# Nanobody substitutions against an AAA family ATPase

A tyrosine lies among nonpolar and charged neighbours on a helical face of the target, an AAA family ATPase from Peptostreptococcaceae. That face is the site studied here.

Target sequence, possibly a single domain: MSKVIMMCGVCGSGKTTFAKKKEKEGFIRISIDEEMWKLYGARGIDYPNDNYEELSSIVESKLQNDIVNYIKEDKNLVIDFSFWNKSTRKYYKNFLEELGADIQLIYLKIDKETLKKRIESRNKNHDANSQFIDEKTFEMYYNGFEEPKDEGEVVITFFDK

Starting nanobody: QVQLVESGGGLVQVGGSLRLSCVVSGSTFRYARVGWYRQAPGKRREMVADILVPVLPDYAGSVKGRFTISRDNAKKTSYLQMNNVKPEDTGVYYCRLEDDDEYWGQGTQVTVSS

Backbone model:
Amino acid sequence: MSKVIMMCGVCGSGKTTFAKKKEKEGFIRISIDEEMWKLYGARGIDYPNDNYEELSSIVESKLQNDIVNYIKEDKNLVIDFSFWNKSTRKYYKNFLEELGADIQLIYLKIDKETLKKRIESRNKNHDANSQFIDEKTFEMYYNGFEEPKDEGEVVITFFDK
Amino acid sequence: QVQLVESGGGLVQVGGSLRLSCVVSGSTFRYARVGWYRQAPGKRREMVADILVPVLPDYAGSVKGRFTISRDNAKKTSYLQMNNVKPEDTGVYYCRLEDDDEYWGQGTQVTVSS
């Protein structure tokens, strides 16, 4: 039976860092942002923002096929996707349940001020996981985030620094 | 709001083929389960096929191997390819979309003639 971790949290909460630690423990890390970067490059630079929905749909379908194959191989997974709304989390829970996986939703709950500081520091980097986020965009993401409640989540309010 | 519009129904000879389409508007579509159901006169509406993840379609036993469900998330469209149709395939075919809520199209008639 595969263990599958679904990462949940606002940008800057440490989802990718947490997922990479699980990868070192032998979990296979599945990241839509990294696959998009690998195949198409930087959003808004190497392809237009208007194409993101189409391209991400293609990449997501590919990654879903990979997830099916890994679960058939009894591999443990950590899924580093955007799980910021309830409907997307429900979709993936149903998908993984149909495959017989043991699912854990991990919610990295970090206070707003700490998130802002981490995003400011992260904005200096240039990779798939460090896209620039200005304060207006951060506020939109923070306010639009649908915090999990009664979804079986394990809440983590700190992370190792 | 969410609307489902089926098309592609009509008259088809026994052993022939037909392709149904369901175009969805007012929904993200991508994270919803999409299905095709049918209802013959005097019978209950029955599942024909459904699909949540493109690589994991599910079929009623009576259509397995003859029908293929697919989805194009970019076009918000689901397809039902009906091959080698039989008289018992006659009925109104309904598209169903399910996320937190359930939505149905108005149906498209398929009539299989000898």

All structures and outcomes are computed, and the verdicts on binding describe modelled interfaces that no experiment has checked. Numbering runs sequentially along each chain, without an antibody scheme. Each trial alters the incumbent, the best nanobody so far, and is compared with it.

## Trial 1: R30T

What happens when R30 in the nanobody's CDR1 becomes threonine?

The variant ranks worse, and the starting design stays. A long, positive side chain gives way to a short, neutral one, but neither design is placed reliably on the target, so contacts cannot explain the drop.

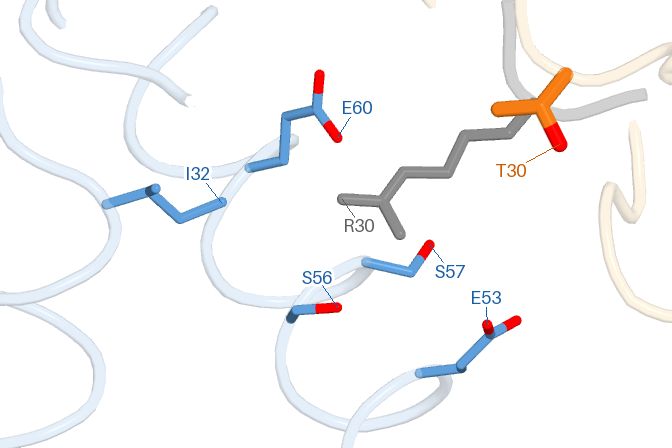
R30T near target I32, E53, S56, S57 and E60, with the old side chain gray, the new one orange and target residues blue. Only one of the repeated predictions is pictured each time, with dashes for its possible hydrogen bonds; the description keeps to bonds found in a majority of the models.

## Trial 2: L56V

How does valine compare with leucine at position 56 of CDR2?

Predicted binding is essentially unchanged, so leucine stays. The smaller, still nonpolar valine only grazes target L99, and the starting design offers no dependable pose for comparison.

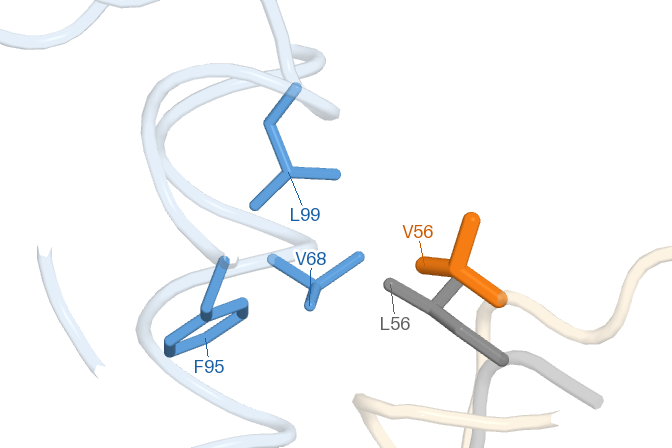
L56V with target V68, F95 and L99.

## Trial 3: D99N

What follows from replacing D99 in CDR3 with its amide counterpart?

D99N is predicted to improve binding and becomes the incumbent. The nanobody now takes a definable position, although N99 merely brushes target K90. Shedding a negative charge from the acidic CDR3 may help, but so faint a contact does not explain the gain.

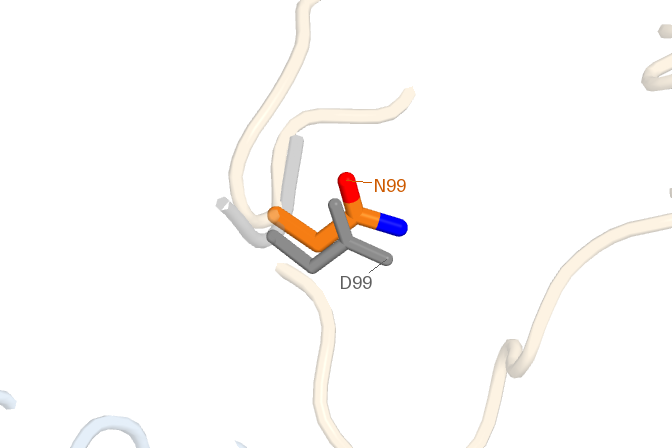
D99N, with no target residue near enough to be drawn.

## Trial 4: Y31H

How does the design fare with histidine in place of CDR1's Y31?

It scores above the incumbent, and H31 is carried forward. The tyrosine hydrogen-bonds to target E60 and packs against E60, T88, Y91 and Y92. Histidine keeps all but the Y92 contact and adds a hydrogen bond to target T88, while nanobody V55 loses touch with target V68. A compact ring with two nitrogens probably suits the neighbouring carboxylate and hydroxyl better.

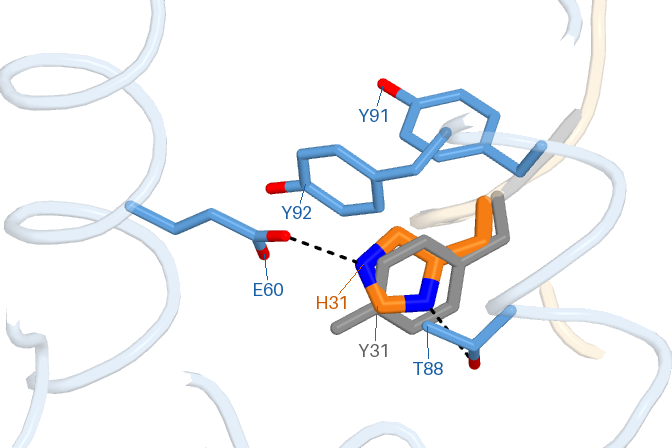
Y31H with target E60, T88, Y91 and Y92.

## Trial 5: H31Y and L52E

What if tyrosine returns to position 31 while L52 in CDR2 becomes glutamate?

The pair ranks far worse and is discarded. No reliable pose remains. In the incumbent, H31 bonds to target E60 and T88, while L52 lies against target Y91, N94 and F95 and makes a backbone hydrogen bond to Y91.

The earlier incumbent held a pose with Y31, so suspicion falls mainly on L52E. A carboxylate is likely a poor partner for aromatic rings, especially with target E98 nearby.

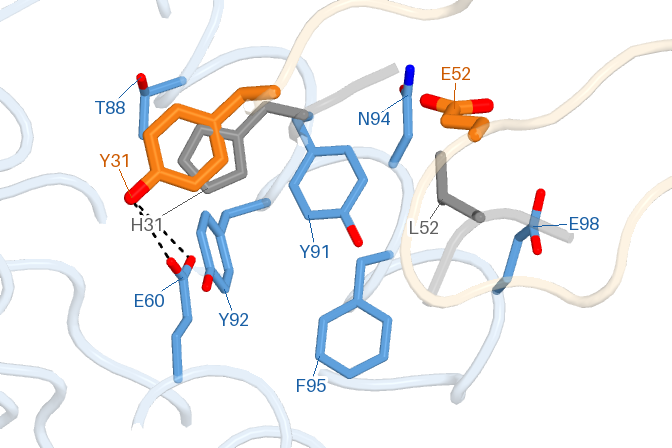
H31Y and L52E with target E60, T88, Y91, Y92, N94, F95 and E98.

## Trial 6: V53L

What does the longer leucine do in place of CDR2's V53?

The variant is predicted to bind more weakly, so valine stays. Both residues pack against target Q64, Y91 and F95, but their neighbours shift. Nanobody V55 trades target N65 for V68, and nanobody L56 loses target V68 and F95. The extra bulk seems to unsettle the loop without finding a new partner.

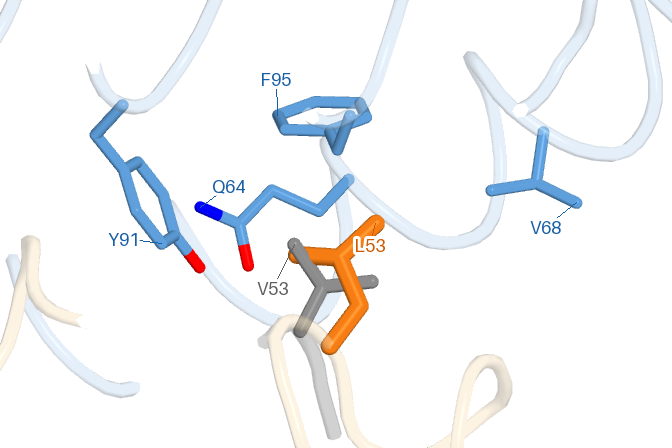
V53L with target Q64, V68, Y91 and F95.

## Trial 7: L56K

What is the effect of a positive charge at CDR2 position 56?

Predicted binding is sharply reduced, and L56 is retained. Leucine rests on a nonpolar patch of target V68, F95 and L99. Lysine leaves it to form a salt bridge with target E98.

Nanobody R30 gains a hydrogen bond to target S57, and P54 reaches target F95. However, CDR2 loses L52's backbone bond to target Y91, and the packing of V53 and V55 on target Q64 and N65. The salt bridge apparently cannot repay the loop's lost fit.

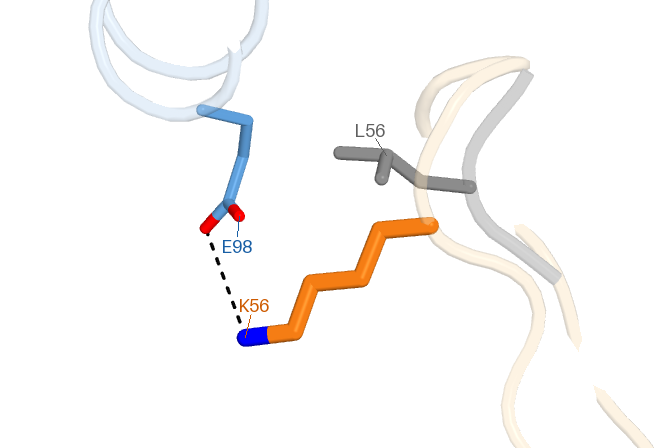
L56K with target E98, the old binder superimposed on the new pose.

## Trial 8: L52F

How does an aromatic ring serve at CDR2 position 52?

L52F scores below the incumbent and is dropped. Phenylalanine still meets target Y91 and N94, but lacks leucine's contact with F95 and its backbone bond to Y91. The pose shifts, breaking the salt bridge from nanobody R33 to target E98 and pulling V53 off target Q64, though some new contacts form. Together with L52E, this suggests that the position needs the right shape as well as nonpolar character.

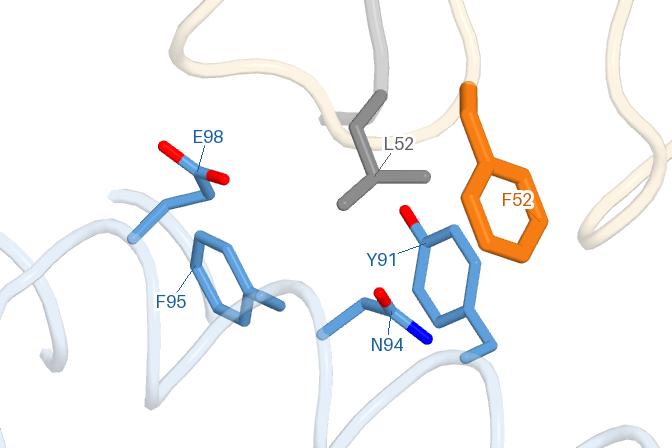
L52F with target Y91, N94, F95 and E98.

## Trial 9: V53T

What happens when CDR2's V53 becomes the similarly shaped threonine?

The substitution is predicted to impair binding, leaving the incumbent in place. Threonine keeps valine's contacts with target Q64, Y91 and F95, and nanobody V55 now reaches Q64. But L52 loses its backbone bond to target Y91, and L56 leaves target V68. The new hydroxyl finds no hydrogen-bond partner on the target, so it probably sits less comfortably than a methyl group.

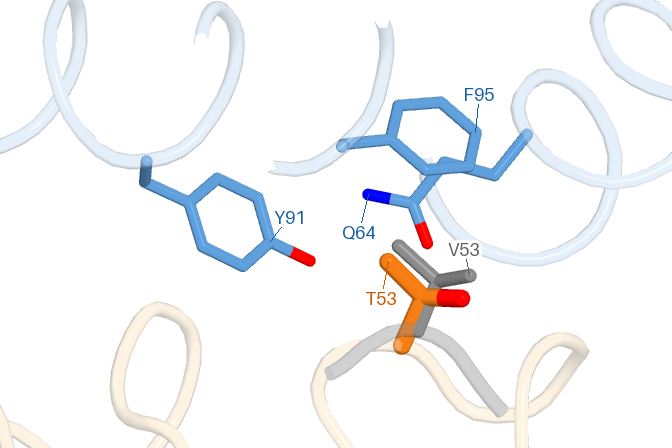
V53T with target Q64, Y91 and F95.

## Trial 10: R33N

How does asparagine compare with R33 in CDR1?

It ranks much worse, and arginine stays. R33 forms a salt bridge with target E98, whereas the variant has no trustworthy pose. Asparagine lacks both the charge and the reach, which suggests that this bridge helps hold the nanobody in position.

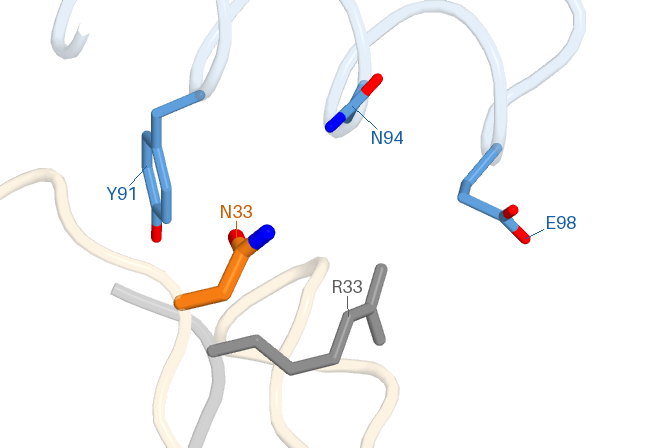
R33N with target Y91, N94 and E98.

## Trial 11: V55N

What does a polar amide do in place of CDR2's V55?

Predicted binding is improved, and N55 joins the incumbent. Valine touches only target N65, while asparagine lies against both N65 and V68. Nanobody P54 also settles onto target S61 and Q64, and R30 gains a hydrogen bond to target S57. An amide plausibly suits this partly polar edge of the patch and lets the loop sit closer.

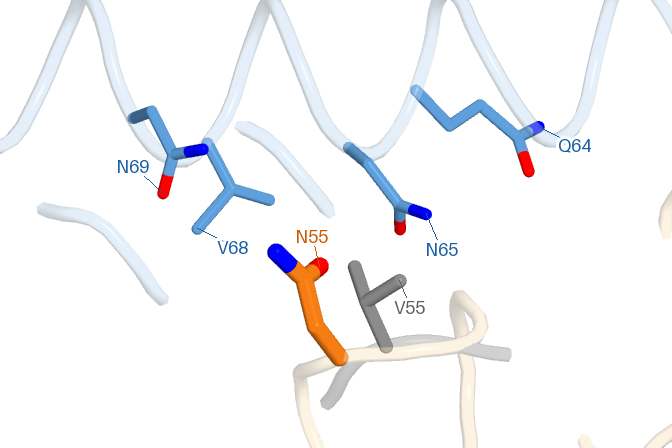
V55N with target Q64, N65, V68 and N69.

## Trial 12: D100M

What follows when D100 in CDR3 becomes methionine?

The variant ranks about level with the incumbent and is not adopted. Aspartate's hydrogen bond to target S87 gives way to packing against S87 and K90. Nanobody N99 gains hydrogen bonds involving those same target residues, while P54 loses target Q64. Gains and losses appear to cancel.

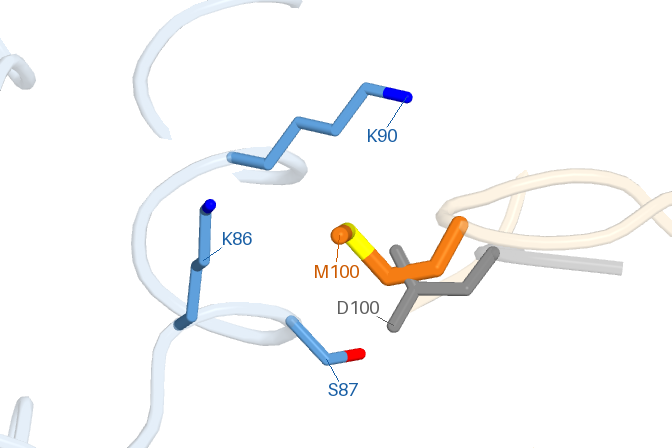
D100M with target K86, S87 and K90.

## Trial 13: V53L and D100M

How do leucine at CDR2 position 53 and methionine at CDR3 position 100 behave together?

The combination scores far below the incumbent and is rejected. L53 meets target Q64 and F95, as valine does. M100 replaces the bond to target S87 with packing on K86, S87 and K90, and N99 gains a backbone bond to K90. Over in CDR1, R30 loses its hydrogen bonds to target S56 and the E53 backbone. Since D100M alone is neutral, leucine is the likelier cause.

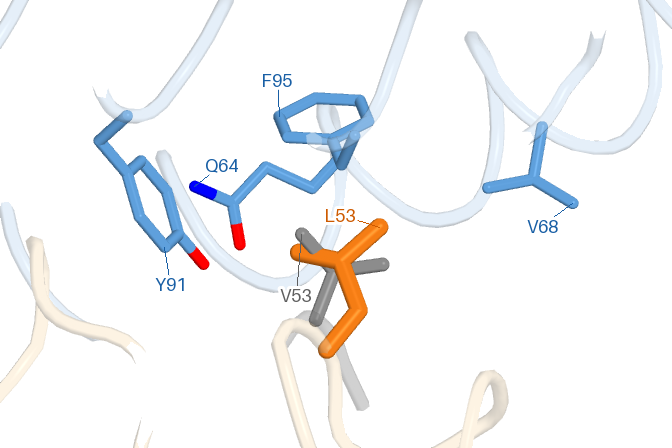
V53L with target Q64, V68, Y91 and F95.

## Trial 14: V53L

What does V53L do by itself, with N55 now in the loop?

It is predicted to bind much more weakly, so V53 remains. Valine's packing on target Q64 and F95 gives way to a complex with no dependable pose. Leucine therefore suffices for a large drop, perhaps because the loop has little room for a longer side chain.

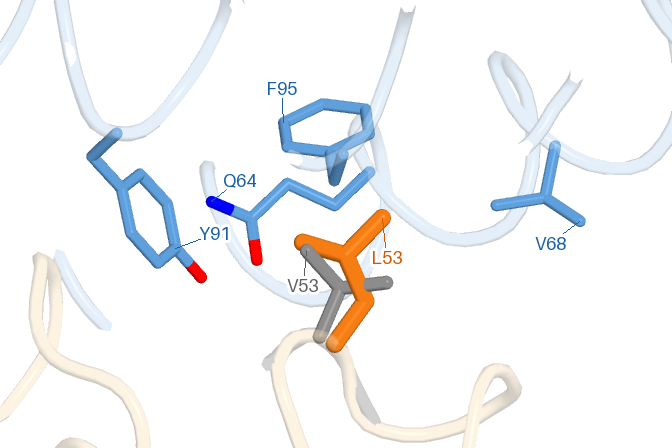
V53L with target Q64, V68, Y91 and F95.

## Trial 15: V53P

How does proline fare at the same CDR2 position?

Predicted binding is greatly reduced, and the incumbent stands. Again the nanobody cannot be placed reliably. Proline removes the branched side chain that meets target Q64 and F95, and directly before nanobody P54 it may force a different backbone shape. Size alone cannot explain this position, since leucine, threonine and proline all fall short of valine.

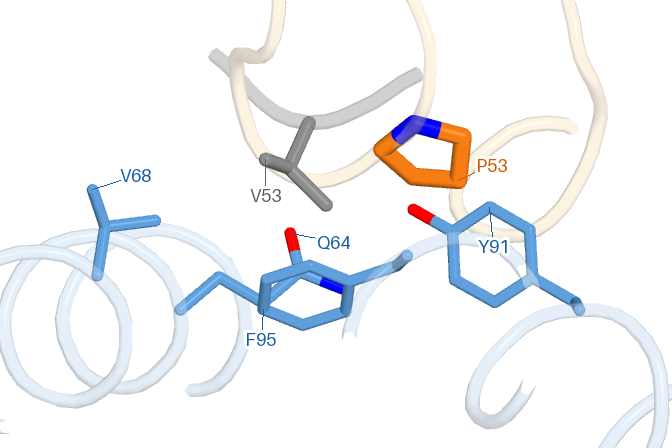
V53P with target Q64, V68, Y91 and F95, the variant superimposed on the earlier design's pose.

## Trial 16: T28D and D100M

What happens when CDR1's T28 becomes aspartate alongside D100M in CDR3?

The pair ranks better, and both substitutions are kept. T28 has no consistent target contact, and D28 only skims target T88. M100 again exchanges a hydrogen bond for packing on target S87 and K90, while N99 bonds to both. Nanobody R30 loses its salt bridge to target E53 and its packing on S56, and P54 loses target Q64.

Because D100M alone is neutral, T28D appears to make the difference, by itself or in partnership. Its slight contact does not reveal how.

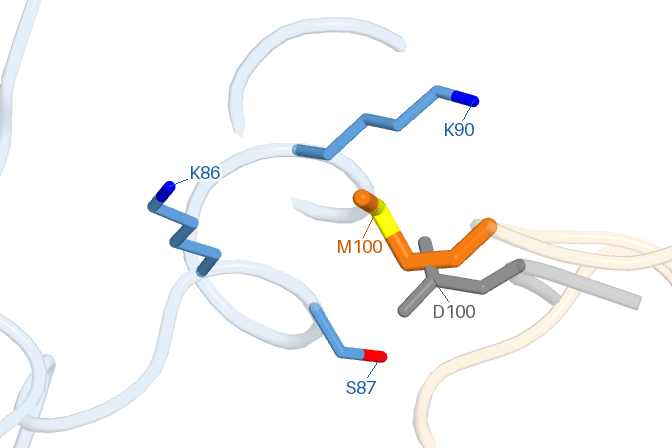
D100M with target K86, S87 and K90.

## The resulting design

The best design overall carries T28D, Y31H, V55N, D99N and D100M. It ranks far better than the start and has a confidently predicted interface.

Its sequence: QVQLVESGGGLVQVGGSLRLSCVVSGSDFRHARVGWYRQAPGKRREMVADILVPNLPDYAGSVKGRFTISRDNAKKTSYLQMNNVKPEDTGVYYCRLENMDEYWGQGTQVTVSS

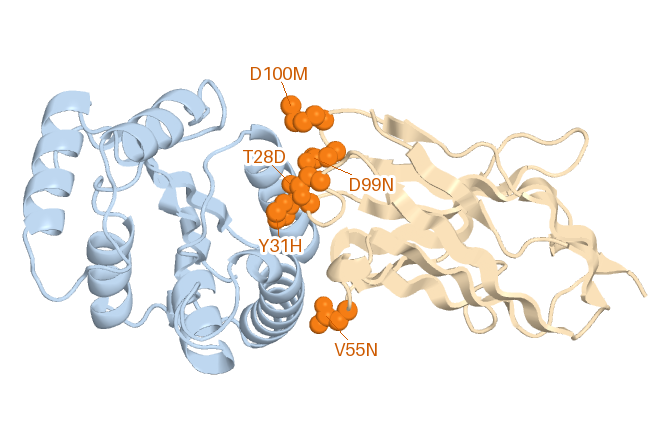
The whole final complex, with the target pale blue, the binder pale orange and side chains that differ from the start as orange spheres.

## What this target wants from a binder

At the centre, the predictions favor aliphatic CDR2 side chains: L52 against target Y91 and F95, V53 against Q64 and F95, and L56 against L99. At the polar edge they favor N55, which hydrogen-bonds to target N65 in the best design.

In CDR1, they favor H31 between target E60 and T88, and a long, positive R33 paired with E98. Nanobody R30 adds a salt bridge to target E60 and hydrogen bonds to S56 and S57.

In CDR3, a neutral amide at 99 is favored, ending up bonded to target S87 and K90. Methionine at 100 packs against the same residues, but improves the ranking only in company with D28.

The predictions disfavor glutamate or phenylalanine at nanobody position 52, leucine, threonine or proline at 53, lysine at 56, and short, neutral replacements for the arginines at 30 and 33.